Mutating a minibinder against a PIN family toxin

The target was a PIN family toxin from a toxin-antitoxin system of Cyclobacteriaceae, possibly a single domain of the full protein: MKADFRFVVDTNVLVSVILSPSNTSRLAVEKATNHGVLIFSNETIAELFEVLQREKFDKYVLKEKRVKFGERLIAMSSLIPVSSVLKLSRDPKDDMFLNLAVDGHADYLISGDPDLLVLNPFQNIKIIRPIDFLSEDL

The starting design was an 80-residue minibinder: MSREDLSPFSRFLDEFYYEEMLEYAANTGAVFREESERTGDEELKRIAERFEELALEGDKEGIMEYFRELDDMGYLPIYN

In silico complex, binder last:
């Protein structure tokens, strides 16, 4: 019973949750929220809302509903003040997730990005695809 | 798992999906139809027709199941 796990989730995974009503990303994020808390930084919040507002998603779900999803998700999550500025991967955008995971003491970083996945395990952080996270014993 | 055992976020998602299910089907079906017309791909046309059929029937459970099938086959839009 027990552990309050701390999760960083790649923006692409979070956006996938709302783009269709049944998908692996939704199940993974639900599992995470049932076993602990999602953590965010100011930078990952900004990216989430920038991506949620992109016009290319208008044909799937209305923008105001995508924004409302993001607001509800952040309201149930923990904001971490990130001070690390480490260059940890081949992609500077991925460094944002890794610095958050380190400063926020994440147990998991859930992502489908090969540039992040190749770093697994990173310190005490398990970097894992949504589909593989569904098989984790928490 | 029953609705009462779900986290508050899971309950929010279930309610959101239920309220939006017919719109998800209509919108996604339109995407597949537009792409089938652009490419001539008959499989995309059949997918579009199936969404249109399910939406017309109001079969929310069937729509949910069909989305899962398409996701398993790799047809659903993933953020790019």
């Amino acid at each position: 019973m027990k552990a309050d796990f701390r999760f960083v989730v790649d923006t692409n995974v979070l956006v996938s949750v709302i783009l269709s009503p049944s998908n692996t990303s939704r199940l993974a994020v639900e599992k995470a929220t049932n076993h602990g808390v999602l953590i965010f930084s100011n930078e990952t919040i900004a990216e989430l809302f920038e991506v949620l507002q992109r016009e290319k998603f208008d044909k799937y779900v209305l923008k105001e509903k995508r924004v409302k999803f993001g607001e509800r998700l952040i309201a149930m999550s923990s904001l971490i003040p990130v001070s690390s500025v480490l260059k940890l991967s081949r992609d500077p955008k991925d460094d944002m997730f890794l610095n958050l995971a380190v400063d926020g003491h994440a147990d998991y970083l859930i992502s489908g990005d090969p540039d992040l996945l190749v770093l697994n395990p990173f310190q005490n952080i398990k970097i894992i695809r949504p589909i593989d996270f569904l098989s984790e014993d928490l | 798992m029953s609705r009462e055992d779900l986290s508050p976020f899971s309950r929010f998602l279930d309610e959101f999906y239920y309220e939006e299910m017919l719109e998800y089907a209509a919108n996604t079906g339109a995407v597949f139809r537009e792409e089938s017309e652009r490419t001539g791909d008959e499989e995309l046309k059949r997918i579009a027709e199936r969404f249109e059929e399910l939406a017309l029937e109001g079969d929310k459970e069937g729509i949910m199941e069909y989305f899962r099938e398409l996701d398993d086959m790799g047809y659903l839009p993933i953020y790019n």

The site was mostly helical. It included the target's hydrophobic V17, I18, L19, F69, L73 and M76, a loop running from S20 to N23, the charged R26, E30 and K65, and a stretch around Y60. The binder laid its first helix across this surface, with further contacts from its third helix and the loops at either end.

Nothing here was measured: the structures were predicted, and each outcome came from comparing how the modelled interfaces rated. Every trial mutated the incumbent, the best design up to that point.

1. Y17L and Y24S sent predicted affinity down sharply, and the binder could no longer be placed with confidence. Both tyrosines lay on its first helix. Y17 had hydrogen-bonded to the backbone of target V17 and rested against P21 and R26, while Y24 had bonded to the backbone of target I18 and lain against L19, S20, P21 and V61. Leucine cannot make such a bond and serine has little reach, so either change could have contributed.

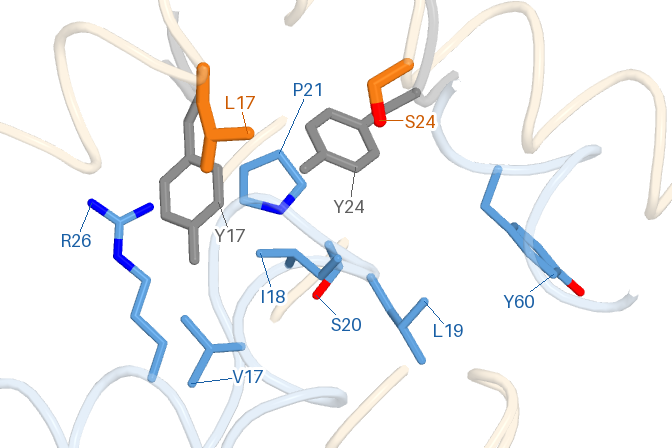
Y17L and Y24S beside target V17, I18, L19, S20, P21 and R26, with old side chains in gray, new ones in orange and target residues in blue. These views use one predicted model apiece and draw its polar contacts as dashes; the discussion ignores those that don't recur across predictions.

2. With F16M and Y24H, predicted affinity fell steeply and the model found no reliable binding position. Binder F16 had pressed against target I18 and the side chain of K65, and methionine offers a narrower, more flexible surface. Histidine kept a ring at position 24, but probably lacked the length to reach the backbone as tyrosine had. The two effects could not be separated.

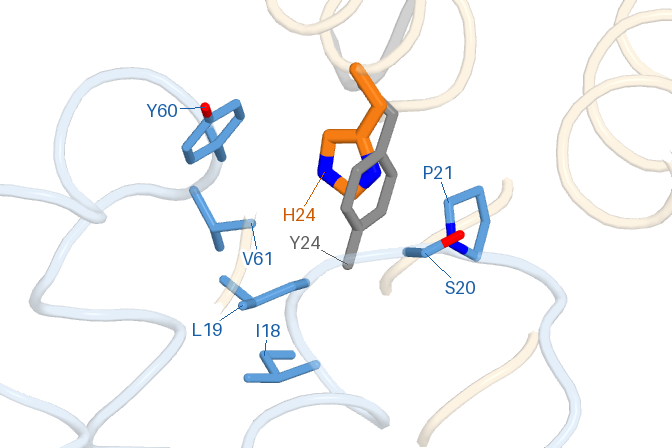
Y24H with target I18, L19, S20, P21, Y60 and V61.

3. Y17V and Y79Q lowered predicted affinity. The valine still touched target P21, but the V17 hydrogen bond and R26 contact were gone. In the binder's tail, glutamine gave up Y79's contact with target F57. The pose also shifted: binder F16 gained target F69 and binder N27 bonded to the K59 backbone, while binder V31 left Y60 and binder M64 left P21 and S22. That rearrangement may have mattered as much as either side chain.

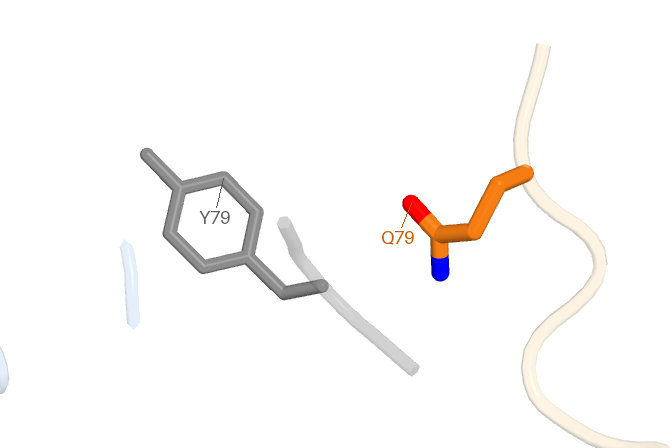
Y79Q, with the old binder overlaid on the new pose and no target residue near enough to draw.

4. Y17A and N80F left predicted affinity about level, and the incumbent stayed. Alanine retained only the contact with target P21, binder S10 came away from target E30, and the terminal residue 80 had no stable partner in either form. Tyrosine's ring and hydroxyl therefore seemed dispensable at position 17, which cast suspicion for the first trial on Y24S.

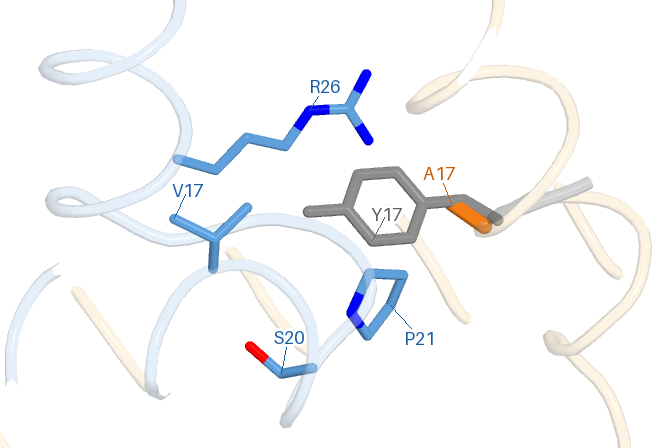
Y17A with target V17, S20, P21 and R26.

5. After M21F and Y79F, predicted affinity decreased greatly, leaving no trustworthy pose. Binder M21 had sat against target P21, where a rigid phenyl ring might fit less easily than a pliable methionine. Y79F removed only a hydroxyl from the tail residue beside target F57. Crowding at position 21 was plausible, but this trial alone could not establish it.

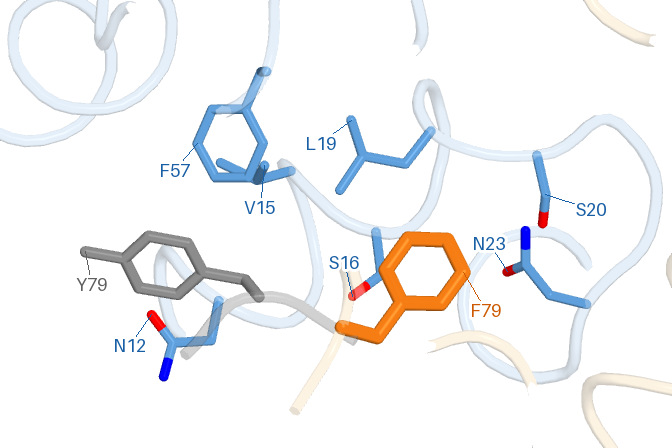
Y79F, with the variant overlaid on the earlier pose, near target N12, V15, S16, L19, S20 and F57.

6. Predicted affinity held steady under D14E and Y79F, so neither was kept. Binder D14 had formed a salt bridge with target R26 while lying close to the like-charged E30. Glutamate lost both the attraction and the repulsion, which may have cancelled. F79 settled against target L19, S20 and Y60 instead of F57. Its tolerance here pointed to M21F as the likelier cause of the previous drop.

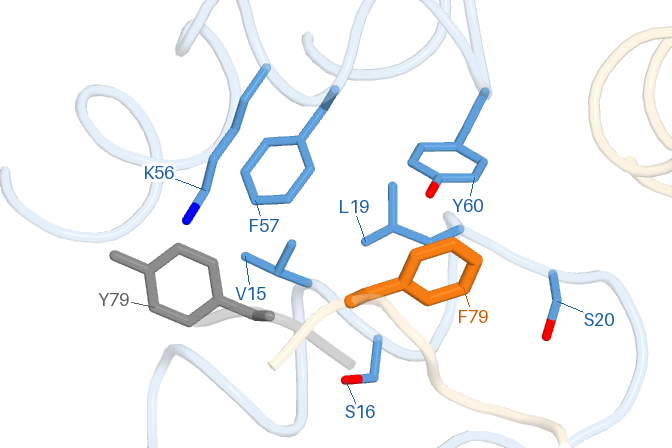
Y79F among target V15, S16, L19, S20, K56, F57 and Y60.

7. Pairing L13F with D14E made predicted affinity fall. Binder L13 had nestled among target V17, R26, E30 and F69, whereas phenylalanine touched only V17. E14 again found no lasting partner, and binder M64 lost target S22. Since D14E had just been tolerated, L13F was the probable cause: the branched leucine seemed to fit this spot better than a larger, flat ring.

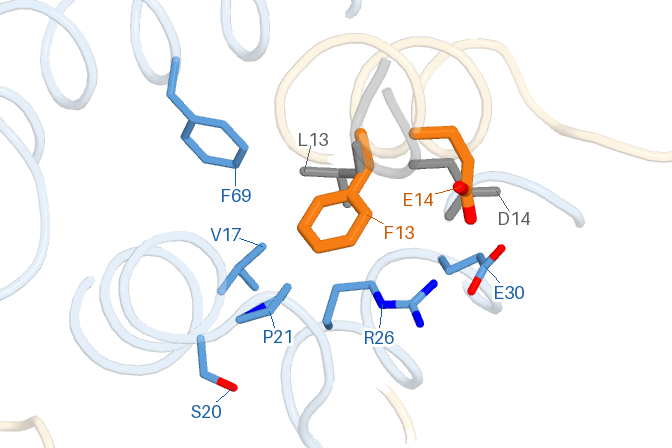
L13F and D14E facing target V17, S20, P21, R26, E30 and F69.

8. A30G and Y66F made no appreciable difference to predicted affinity and were set aside. These residues, on the binder's first and third helices, had no consistent contact with the target before or after. Glycine generally destabilizes a helix, but no such cost was evident in this comparison.

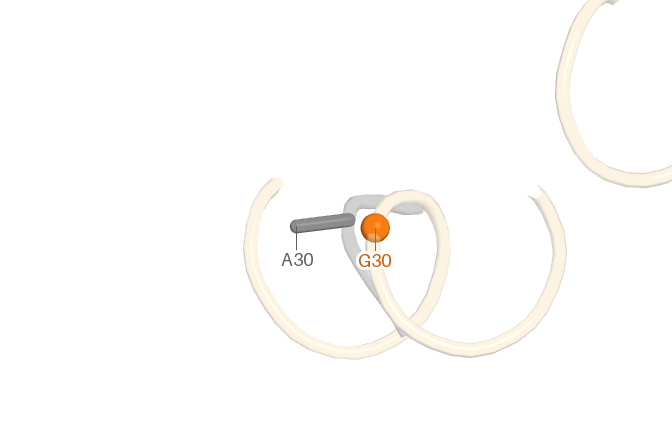
A30G, with no target residue close enough to show.

9. V31T and I78Q produced essentially the same predicted affinity, leaving the incumbent in place. The more polar threonine lost binder V31's contacts with target K59 and Y60. Binder I78 had only grazed target S16, and glutamine made no stable contact, although the backbone of neighboring Y79 gained a hydrogen bond to S16. These peripheral changes were apparently minor or offsetting.

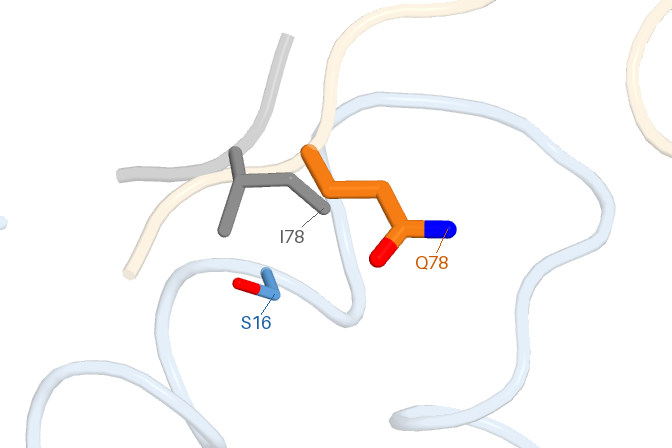
I78Q near target S16.

10. With F16W and Y17N, predicted affinity rose sharply, and this variant became the incumbent. Tryptophan kept the contacts with target I18 and K65 and extended to F69. Asparagine stayed against target P21 and hydrogen-bonded to both its backbone and R26, as an amide that can donate and accept is suited to do. Binder S10, L13 and Y24 lost touch with target E30, F69 and V61, respectively. Broader hydrophobic cover and better polar pairing were both plausible explanations, and neither mutation was tested alone.

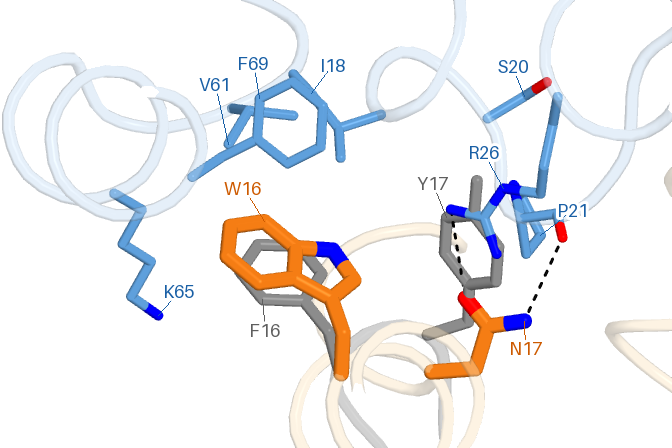
F16W and Y17N with target I18, S20, P21, R26, V61, K65 and F69.

11. S10E and T28Y increased predicted affinity, and both were carried forward. Binder S10 had merely brushed target E30, T33 and N34. Glutamate lay against E30 and N34 and hydrogen-bonded to N34, which binder S7 relinquished, though it also brought a like charge near E30. Binder T28 had hardly reached target Y60, whereas tyrosine rested on it and bonded to the L19 backbone. Binder W16 also gained target V61. Both longer side chains seemed to bridge gaps, so the credit could not be divided.

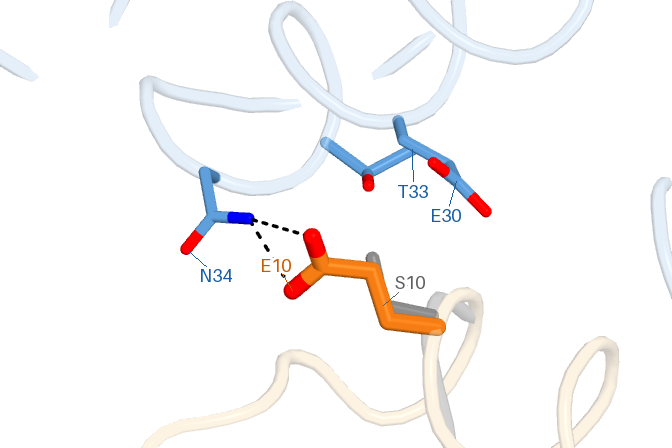
S10E beside target E30, T33 and N34.

12. E10D and E20D brought a large decrease in predicted affinity. Binder D10 still hydrogen-bonded to target N34 and remained near E30, but no longer packed against N34. Binder D20 preserved E20's salt bridge with target K65, which binder E23 now joined. Binder S7 lost its hydrogen bond and packing with target T33, while binder D71 gained N23. These modest changes did not explain so large a fall, though aspartate is both shorter than glutamate and less suited to a helix.

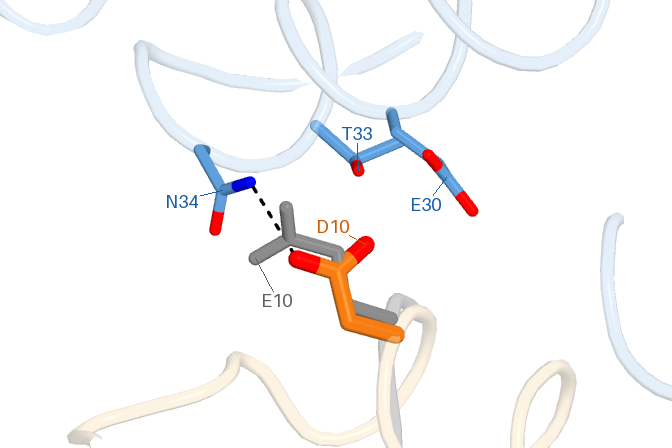
E10D beside target E30, T33 and N34.

13. E61A and Y79M barely moved predicted affinity and were not retained. Position 61, on the binder's third helix, had no steady contact either way. Binder Y79 by now only skimmed target S20 and N23. Methionine reached target N12, V15 and F57, but binder I78 lost Y60, so the tail appeared to trade one resting place for another.

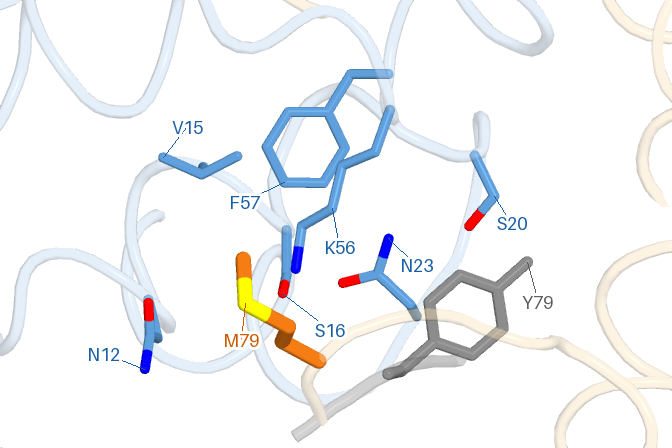
Y79M near target N12, V15, S16, S20, N23, K56 and F57.

14. Under E23D and S36A, predicted affinity stayed much the same, and the incumbent stood. Both positions belonged to the binder's first helix, but neither engaged the target consistently before or after. Shortening an acid and removing a hydroxyl presumably mattered little without a partner across the interface.

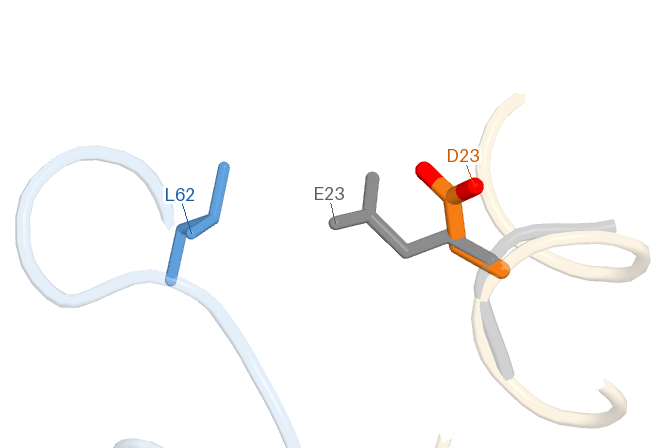
E23D near target L62.

15. I78V and N80S had no clear effect on predicted affinity and were dropped. The smaller valine lost binder I78's contact with target Y60, which binder P77 took over. Residue 80 remained unengaged. Again the tail seemed able to rearrange at little cost.

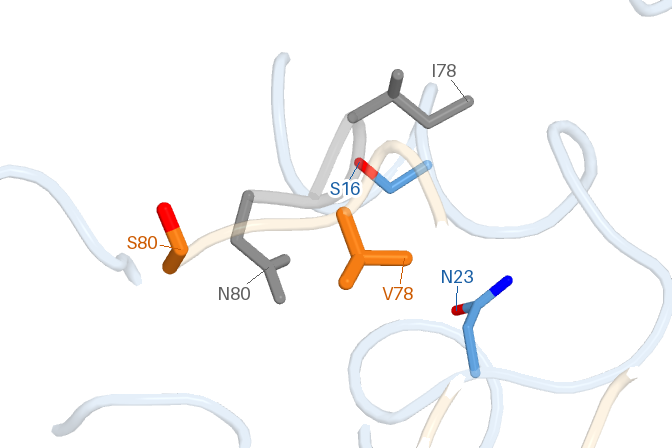
I78V and N80S near target S16 and N23, with the old binder overlaid on the new pose.

16. F12D and E20D caused a steep fall in predicted affinity, and the binder's placement became uncertain. Binder F12 had lain against target F69 and R72. Aspartate might in principle pair with the arginine, but it removed a ring and put a charge beside a hydrophobic surface. That was a likely cost, although E20D, opposite target K65, had also been part of an earlier large drop.

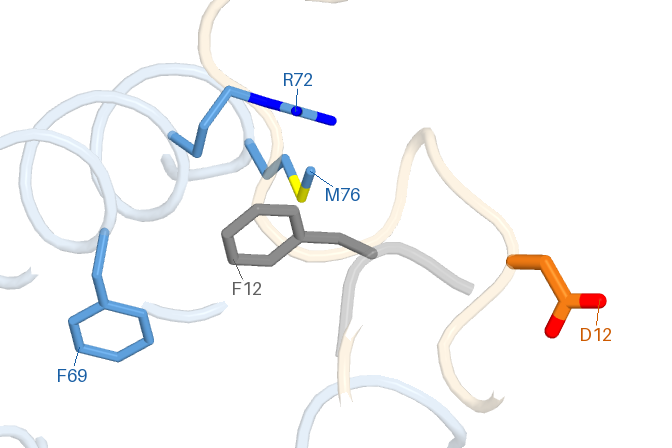
F12D near target F69, R72 and M76, with the variant overlaid on the earlier pose.

17. Predicted affinity for Y24M with Y79F was far lower. Methionine touched target L19, S20 and P21, but lost Y24's packing and backbone hydrogen bond with I18. F79 lay against target L19 and Y60. Elsewhere, binder S7 left target T33 and binder N27 stopped packing against Y60, while binder L13 and D71 gained hydrogen bonds to the target. Y79F had been tolerated in the starting design, so Y24M was the likelier cause, suggesting that hydrophobic bulk alone could not replace this tyrosine.

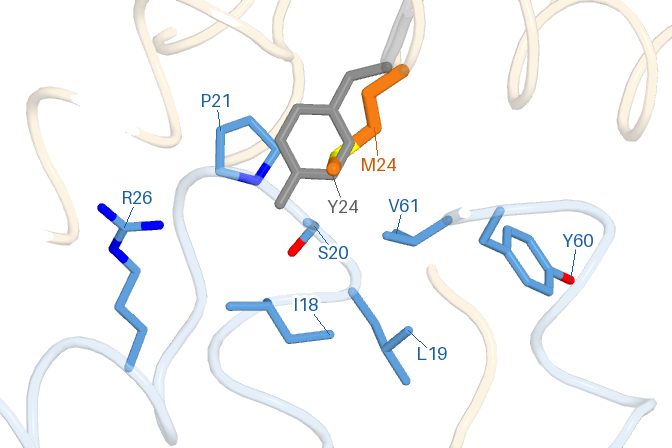
Y24M with target I18, L19, S20, P21, R26, Y60 and V61.

18. E20D and N27M decreased predicted affinity. Methionine spread across target K59, Y60 and L62, but could not reproduce binder N27's hydrogen bond to the Y60 backbone. Binder D20 kept the salt bridge to target K65, again joined by E23. Binder E10 lost its bond to target N34, and W16 lost V61. The added packing apparently did not repay these losses, though the responsible mutation remained unclear.

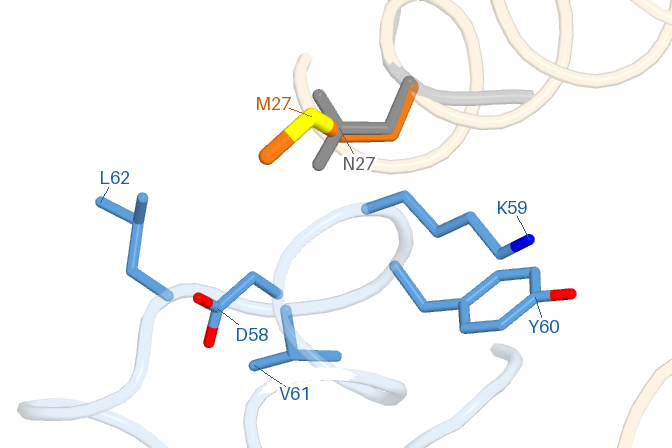
N27M along target D58, K59, Y60, V61 and L62.

19. With N17L and E20Q, predicted affinity fell. Leucine rested on target P21 and R26 without asparagine's hydrogen bonds to them. Glutamine still touched target K65, but a neutral hydrogen bond replaced the salt bridge. Binder Y24 regained target V61, and binder I78 lost Y60. Each mutation weakened a polar interaction, and either could have accounted for the decline.

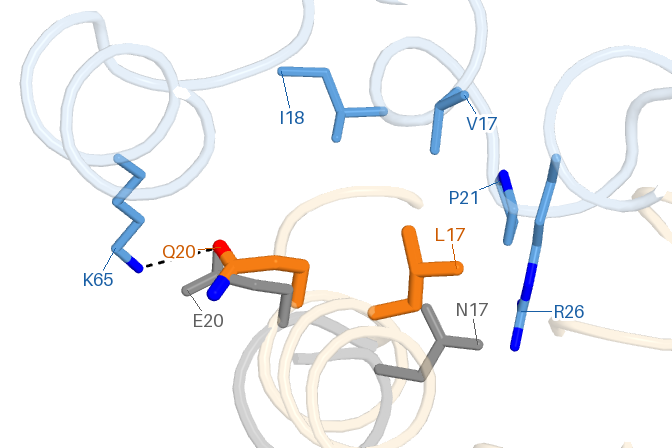
N17L and E20Q with target V17, I18, P21, R26 and K65.

The best design overall came from trial 11 and carried S10E, F16W, Y17N and T28Y. Its interface was modelled with confidence, and its predicted affinity was far above that of the start: MSREDLSPFERFLDEWNYEEMLEYAANYGAVFREESERTGDEELKRIAERFEELALEGDKEGIMEYFRELDDMGYLPIYN

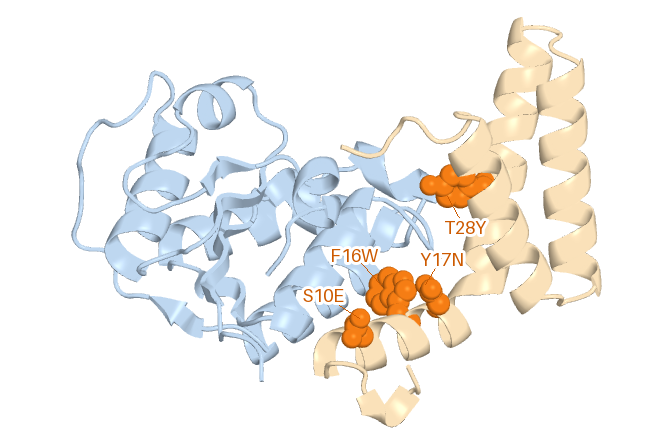
The final complex, with the target in pale blue, the binder in pale orange and side chains that differ from the start as orange spheres.

For this target, the predictions favored a helix that combined close hydrophobic fit with hydrogen bonds to exposed backbone. Binder F9, F12, L13 and W16 covered the surface around target V17, I18, F69, L73 and M76, although F9 was never varied. The preferred side chains were aromatic at 12, leucine at 13, tryptophan at 16 and a flexible methionine at 21. Binder N17, Y24, N27 and Y28 bonded to the backbones of target P21, I18, Y60 and L19, respectively, and glutamates at 10 and 20 reached target N34 and K65.

The predictions argued against replacing Y24, shortening or neutralizing E20, putting a charge at 12, or placing phenylalanine at 13 or 21. Because mutations came in pairs, these preferences remained inferences. Changes away from the interface or in the binder's tail brought no predicted gain.